Side-chain swaps in a minibinder against a bacterial GNAT family N-acetyltransferase

The target is a bacterial GNAT family N-acetyltransferase.

Target sequence: MSAPDKSTWLSVDGDRLVGFAQLRWGAAPRCVPASSPGEIQRLYVVADWHGRGVAHELMNTCIDDLKRRGSDVVWLGVWERNPRAIAFYRKFGFVEVGEHVFPLGRDPQRDIVMMRALTR

Starting minibinder sequence: SITVEFGEPKNGRYTLYINVNDEGYSDEELEERILEAIAEKAKEFDDKEEIMENYRKVVKEIVKVVRQ

Predicted complex (target, then binder):
Amino acid sequence: MSAPDKSTWLSVDGDRLVGFAQLRWGAAPRCVPASSPGEIQRLYVVADWHGRGVAHELMNTCIDDLKRRGSDVVWLGVWERNPRAIAFYRKFGFVEVGEHVFPLGRDPQRDIVMMRALTR
Amino acid sequence: SITVEFGEPKNGRYTLYINVNDEGYSDEELEERILEAIAEKAKEFDDKEEIMENYRKVVKEIVKVVRQ
Repeated sequence: MSAPDKSTWLSVDGDRLVGFAQLRWGAAPRCVPASSPGEIQRLYVVADWHGRGVAHELMNTCIDDLKRRGSDVVWLGVWERNPRAIAFYRKFGFVEVGEHVFPLGRDPQRDIVMMRALTR
Repeated sequence: SITVEFGEPKNGRYTLYINVNDEGYSDEELEERILEAIAEKAKEFDDKEEIMENYRKVVKEIVKVVRQ
């Protein structure tokens, strides 16, 4: 068995899964300068629970977990046309550092790469 | 192996940590392991039976997320 390279945090309210986040530890894009980068691969909150602190709780949990495991940077990709998510990440200190353009026939998709330094 | 951590509620919500490092588990085995871990921690709470009934209803969705 190798060391874990992916972790899942889930938020459950009664009998409902209301959100989750997935972390992984692998190579980061070149625009992310880091010795030990960690990735928030996914962060999702059910629409009916938006504005109730679920995303904030999951983000704090992810950051704490990444710090505990020794990551020096956290990074993520976010669709350029998702301003709500981008604004949320900016509130947590993420800054745009690059992009990944994703060919889809003649309709390229563009993800923004954002990162935050993890103190200590 | 399967690691499951189940914490104290905050704002009426429970946070669940799951890490699966071993490809040998079926979805049904993962469901059982998740419910076992929750049941063990839920002994500390007065509402264990309600907690378990709730998690039985949602555990398949949890496994679906973990497997993605």

All structures here are computed models, and all effects on binding are predicted from them rather than measured.

1. The first candidate carries E5D/Y55F, and predicted binding is stronger. On the binder's first strand, neither Glu5 nor Asp5 makes a lasting target contact. On its second helix, Phe55 rests against target Val12, as Tyr55 did. Losing the hydroxyl may suit that nonpolar neighbour, but the effects of the two swaps cannot be separated. This becomes the working design.

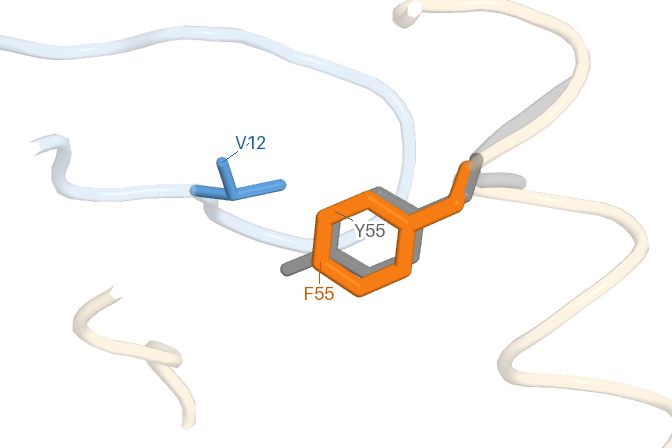
Y55F beside target Val12, with the old side chain in gray, the new one in orange and the target in blue. Only one of the repeated predictions is pictured each time, with dashes for its possible hydrogen bonds; a bond that most other predictions lack is treated as absent in the text.

2. V65I leaves predicted binding about the same. On the second helix, Ile65 keeps valine's contacts with target Leu10, Phe20 and Gln22. It also reaches target Leu17, but binder Val58 loses touch with that residue, so packing may simply be redistributed. The swap is not kept.

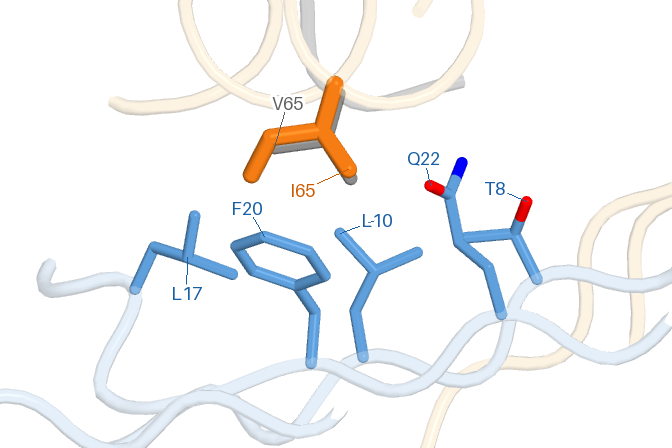
V65I among target Leu10, Leu17, Phe20 and Gln22.

3. With I18K/I62V, the modelled interaction gets much weaker. On the binder's second strand, Lys18 retains backbone pairing with target Thr8 but loses isoleucine's packing against target Leu10, which the shortened helix residue Val62 still touches. Other contacts with target Lys6, Thr8 and Trp9 disappear. A charge in this hydrophobic cluster is a plausible cause, although the smaller valine may contribute. Both swaps are dropped.

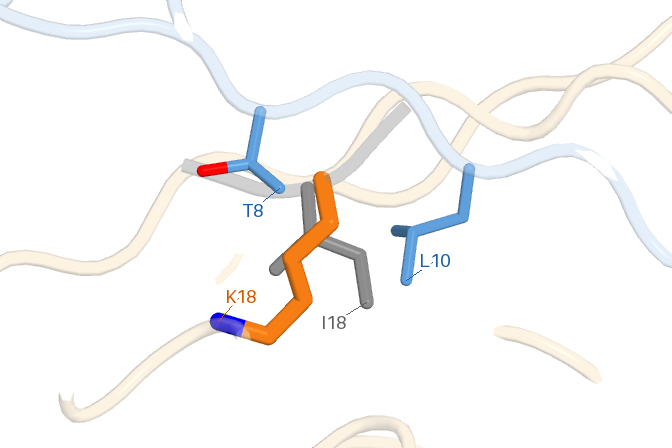
I18K beside target Thr8 and Leu10.

4. V58R is predicted to destabilize the complex. From the second helix, Val58 lies against target Asp15, Arg16 and Leu17. Arginine keeps only Asp15, adding a hydrogen bond to its backbone, which apparently does not make up for the fit of a compact nonpolar group. Valine stays.

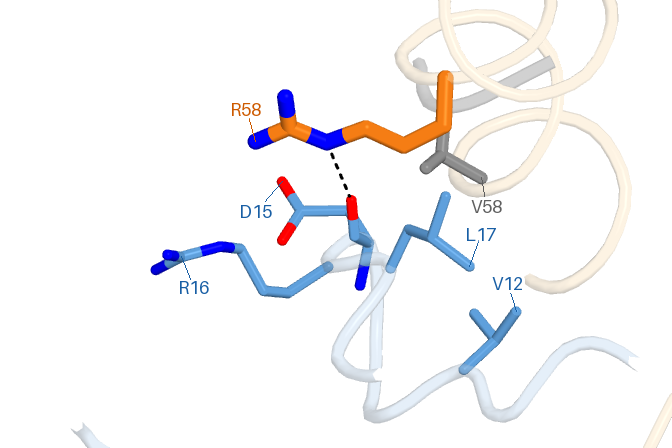
V58R with target Val12, Asp15, Arg16 and Leu17.

5. The predicted effect of N19F is neutral. On the second strand, Asn19 touches target Pro4 and hydrogen-bonds to the backbone of target Lys6. Phenylalanine gives up the bond and lies across target Pro4, Lys6 and Ser7, seemingly an even trade. The working design is unchanged.

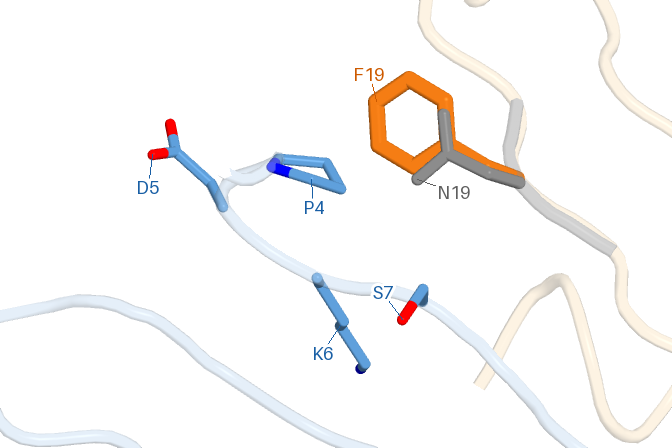
N19F alongside target Pro4, Asp5, Lys6 and Ser7.

6. E61M makes little difference to predicted binding. Glutamate and methionine both lean on target Leu17 from the second helix, suggesting that the carbon stem matters more here than the charge at its tip. Glu61 remains.

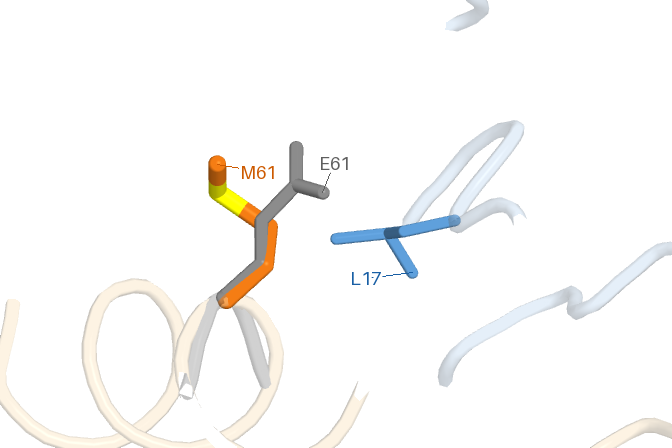
E61M next to target Leu17.

7. For R13K/N19K, the modelled interaction holds level. Binder loop residue Arg13 forms a salt bridge with target Glu57 and a hydrogen bond to the backbone of target Arg52. Lys13 loses both but still meets target Asp13 and Val54. Binder Lys19 exchanges asparagine's contacts for a salt bridge with target Asp5 and packing against target Ser7. The changes may cancel, or each may matter little. Neither is adopted.

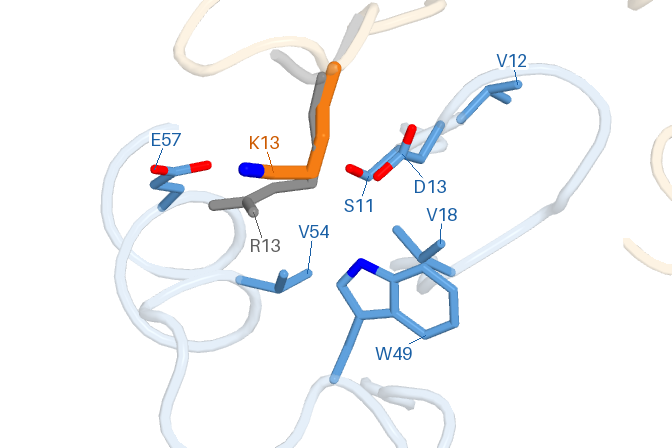
R13K near target Asp13, Val54 and Glu57.

8. R13Y is predicted neither to stabilize nor to destabilize the complex. Tyrosine lacks arginine's polar links but spreads over target Ser11 and Trp49 as well as Asp13 and Val54, while binder Leu16 gains contact with target Val12. Broader packing seems able to replace the salt bridge. The working design keeps Arg13.

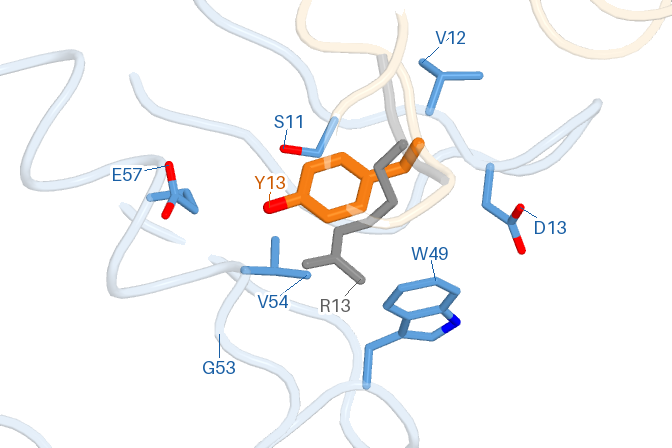
R13Y among target Ser11, Asp13, Trp49, Val54 and Glu57.

9. With Y17H, predicted binding is essentially unchanged. On the second strand, histidine preserves tyrosine's hydrogen bond to target Ser7 and its contact with target Trp9. The bond to target Arg69 is among the contacts lost, so it appears dispensable. This candidate is set aside.

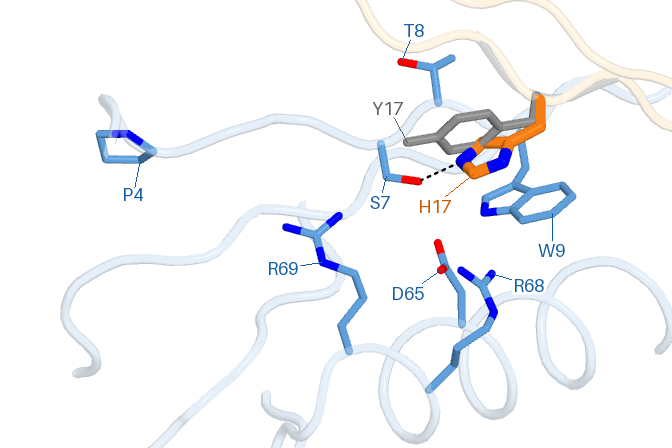
Y17H with target Ser7, Trp9 and Arg69.

10. R13K/N54A has a strongly negative predicted effect. Lys13 again lacks the links to target Arg52 and Glu57, and this time binder Asn11 also loses its hydrogen bond to Glu57. On the second helix, Ala54 touches target Asp15 but, unlike asparagine, misses target Gly14. Since candidate 7 tolerates R13K, suspicion falls on N54A or the combination, though Lys19 could be masking a cost there. Neither swap is retained.

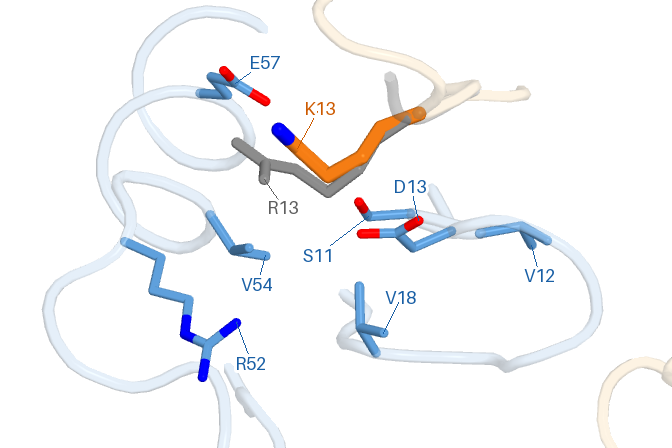
R13K near target Asp13, Arg52, Val54 and Glu57.

11. Predicted binding is weaker with R13M/L16F. Of arginine's partners, Met13 keeps only target Asp13, and binder Asn11 lets go of target Glu57. On the second strand, Phe16 touches target Val12 but loses leucine's packing and backbone pairing with target Leu10. The bulky ring may disturb the paired strands, although methionine could share the blame. The working design stands.

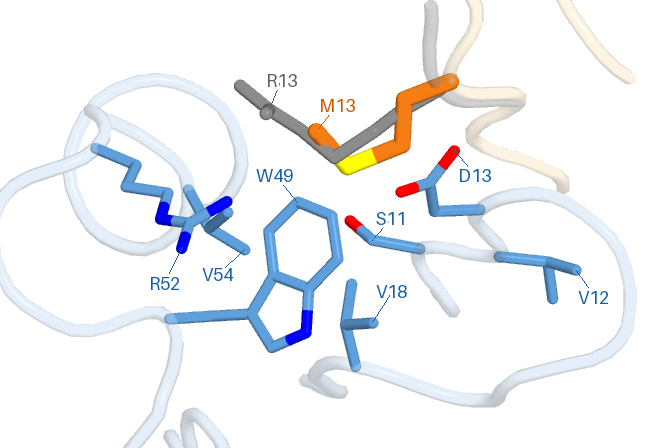
R13M with target Asp13, Arg52 and Val54.

12. Y17G is predicted to stabilize the complex. Tyrosine's hydrogen bonds to target Ser7 and Arg69 vanish, and glycine only grazes target Thr8 and Trp9. Binder Leu16 stops packing against target Leu10, and binder Asn19 loses its bond to target Lys6. Binder Asp5, however, now meets target Trp9. Removing the ring may let the first strand approach, but the contacts do not fully explain the gain. This candidate becomes the working design.

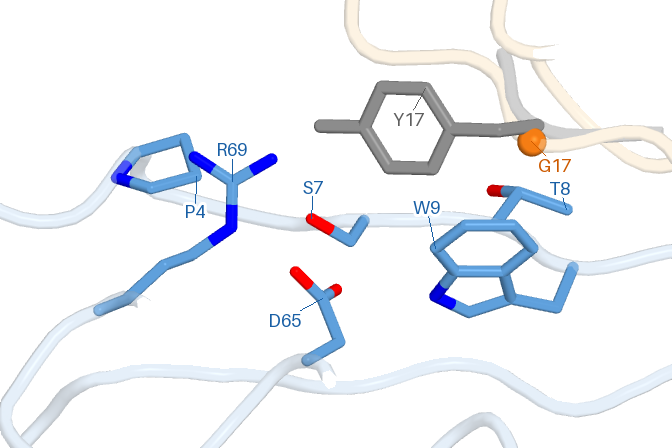
Y17G beside target Ser7, Thr8, Trp9 and Arg69.

13. L16K makes the modelled interaction much weaker. Leu16 pairs its backbone with target Leu10, whereas lysine merely brushes target Trp9, Leu10 and Thr61. Binder Asp5 also parts from target Trp9. As with phenylalanine in candidate 11, replacing leucine seems to unsettle the strand pairing, here perhaps because a charge is costly to bury. Leucine is retained.

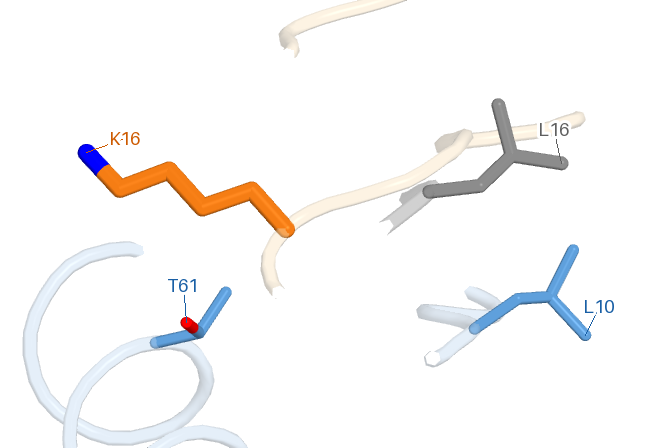
L16K near target Leu10 and Thr61, with the old binder superimposed on the new pose.

14. N19T/V65I has no clear predicted effect. Thr19 keeps asparagine's hydrogen bond to target Ser7 and adds one to target Arg69, but no longer packs against target Pro4 or Ser7. Ile65 again reaches target Leu17, while binder Ile18 slips off target Leu10. Gains and losses appear to balance, and neither swap is carried forward.

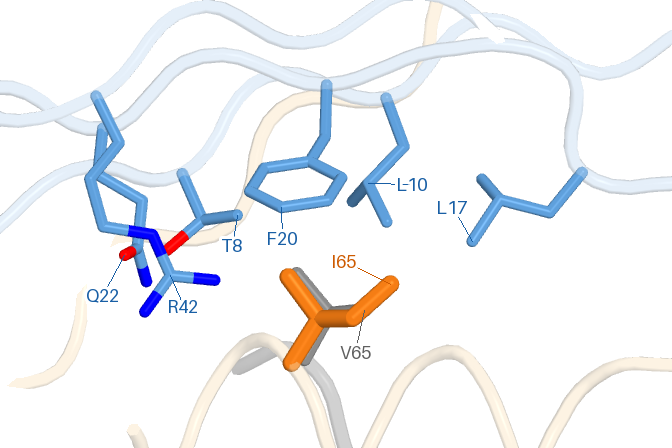
V65I with target Leu10, Leu17, Phe20, Gln22 and Arg42.

15. After V66N, predicted binding stays much as it was. Near the end of the second helix, asparagine replaces valine's packing against target Thr8 with a hydrogen bond, and its backbone bonds to target Lys6. Binder Val20 also gains backbone pairing with target Asp5 and Lys6. The new bonds may only repay the cost of taking polar groups out of water. Val66 stays.

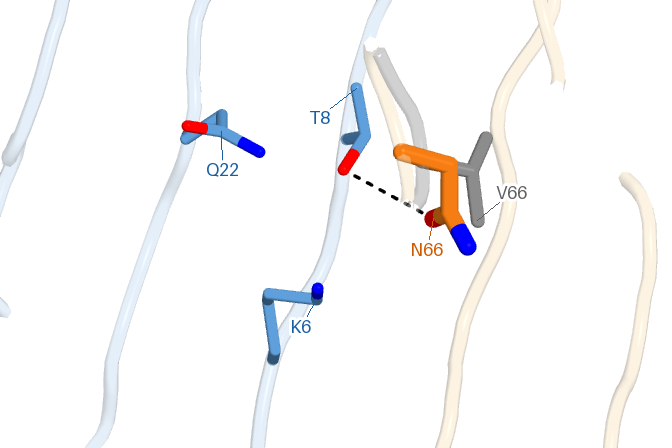
V66N beside target Lys6, Thr8 and Gln22.

16. N19S leaves the modelled interaction about as strong as before. Like asparagine, serine touches target Pro4 and hydrogen-bonds to target Ser7. It adds a bond to target Arg69, while binder Ile18 loses contact with target Leu10. Position 19 again looks permissive, and the swap is not taken up.

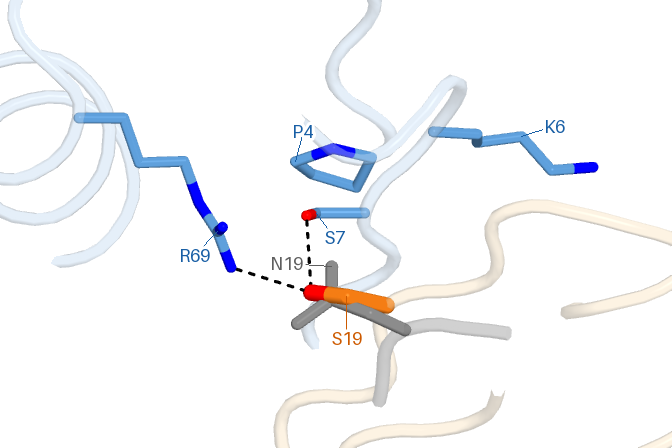
N19S with target Pro4, Lys6, Ser7 and Arg69.

The best design overall is candidate 12, which differs from the start by E5D/Y17G/Y55F. Its predicted binding is much stronger than that of the starting minibinder, and its interface is modelled with confidence.

Final sequence: SITVDFGEPKNGRYTLGINVNDEGYSDEELEERILEAIAEKAKEFDDKEEIMENFRKVVKEIVKVVRQ

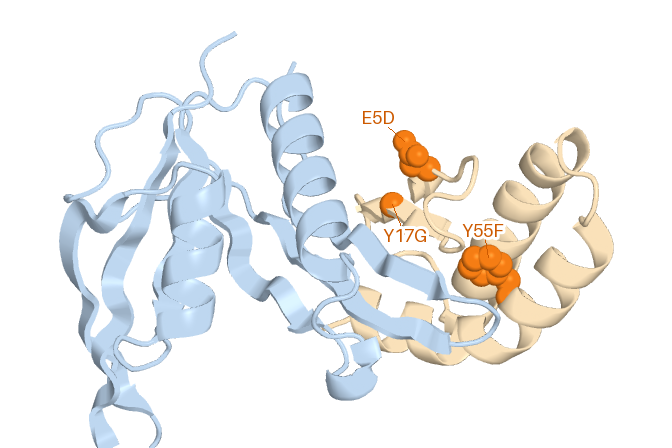
The final complex, with the target in pale blue, the binder in pale orange and the E5D/Y17G/Y55F changes as orange spheres.

Against this target, the predictions favor a binder strand whose Tyr14, Leu16 and Ile18 pair backbone to backbone with target Val12, Leu10 and Thr8, with aliphatic side chains at positions 16 and 18. Alongside it, the nonpolar helix residues Phe55, Val58, Ile62 and Val65 cover target Val12, Leu17, Leu10 and Phe20. Glycine is preferred to tyrosine or histidine at binder position 17, at least with Asp5 present to meet target Trp9.

Binder positions 19, 61 and 66 accept the varied chemistry tried without predicted gain, and position 13 takes tyrosine as readily as arginine. The predictions argue against lysine at binder position 16 and arginine at 58, and against the pairs I18K/I62V, R13K/N54A and R13M/L16F. On the whole, they favor keeping the strands paired and the hydrophobic patch free of new charges, and give little reward for extra hydrogen bonds around its edge.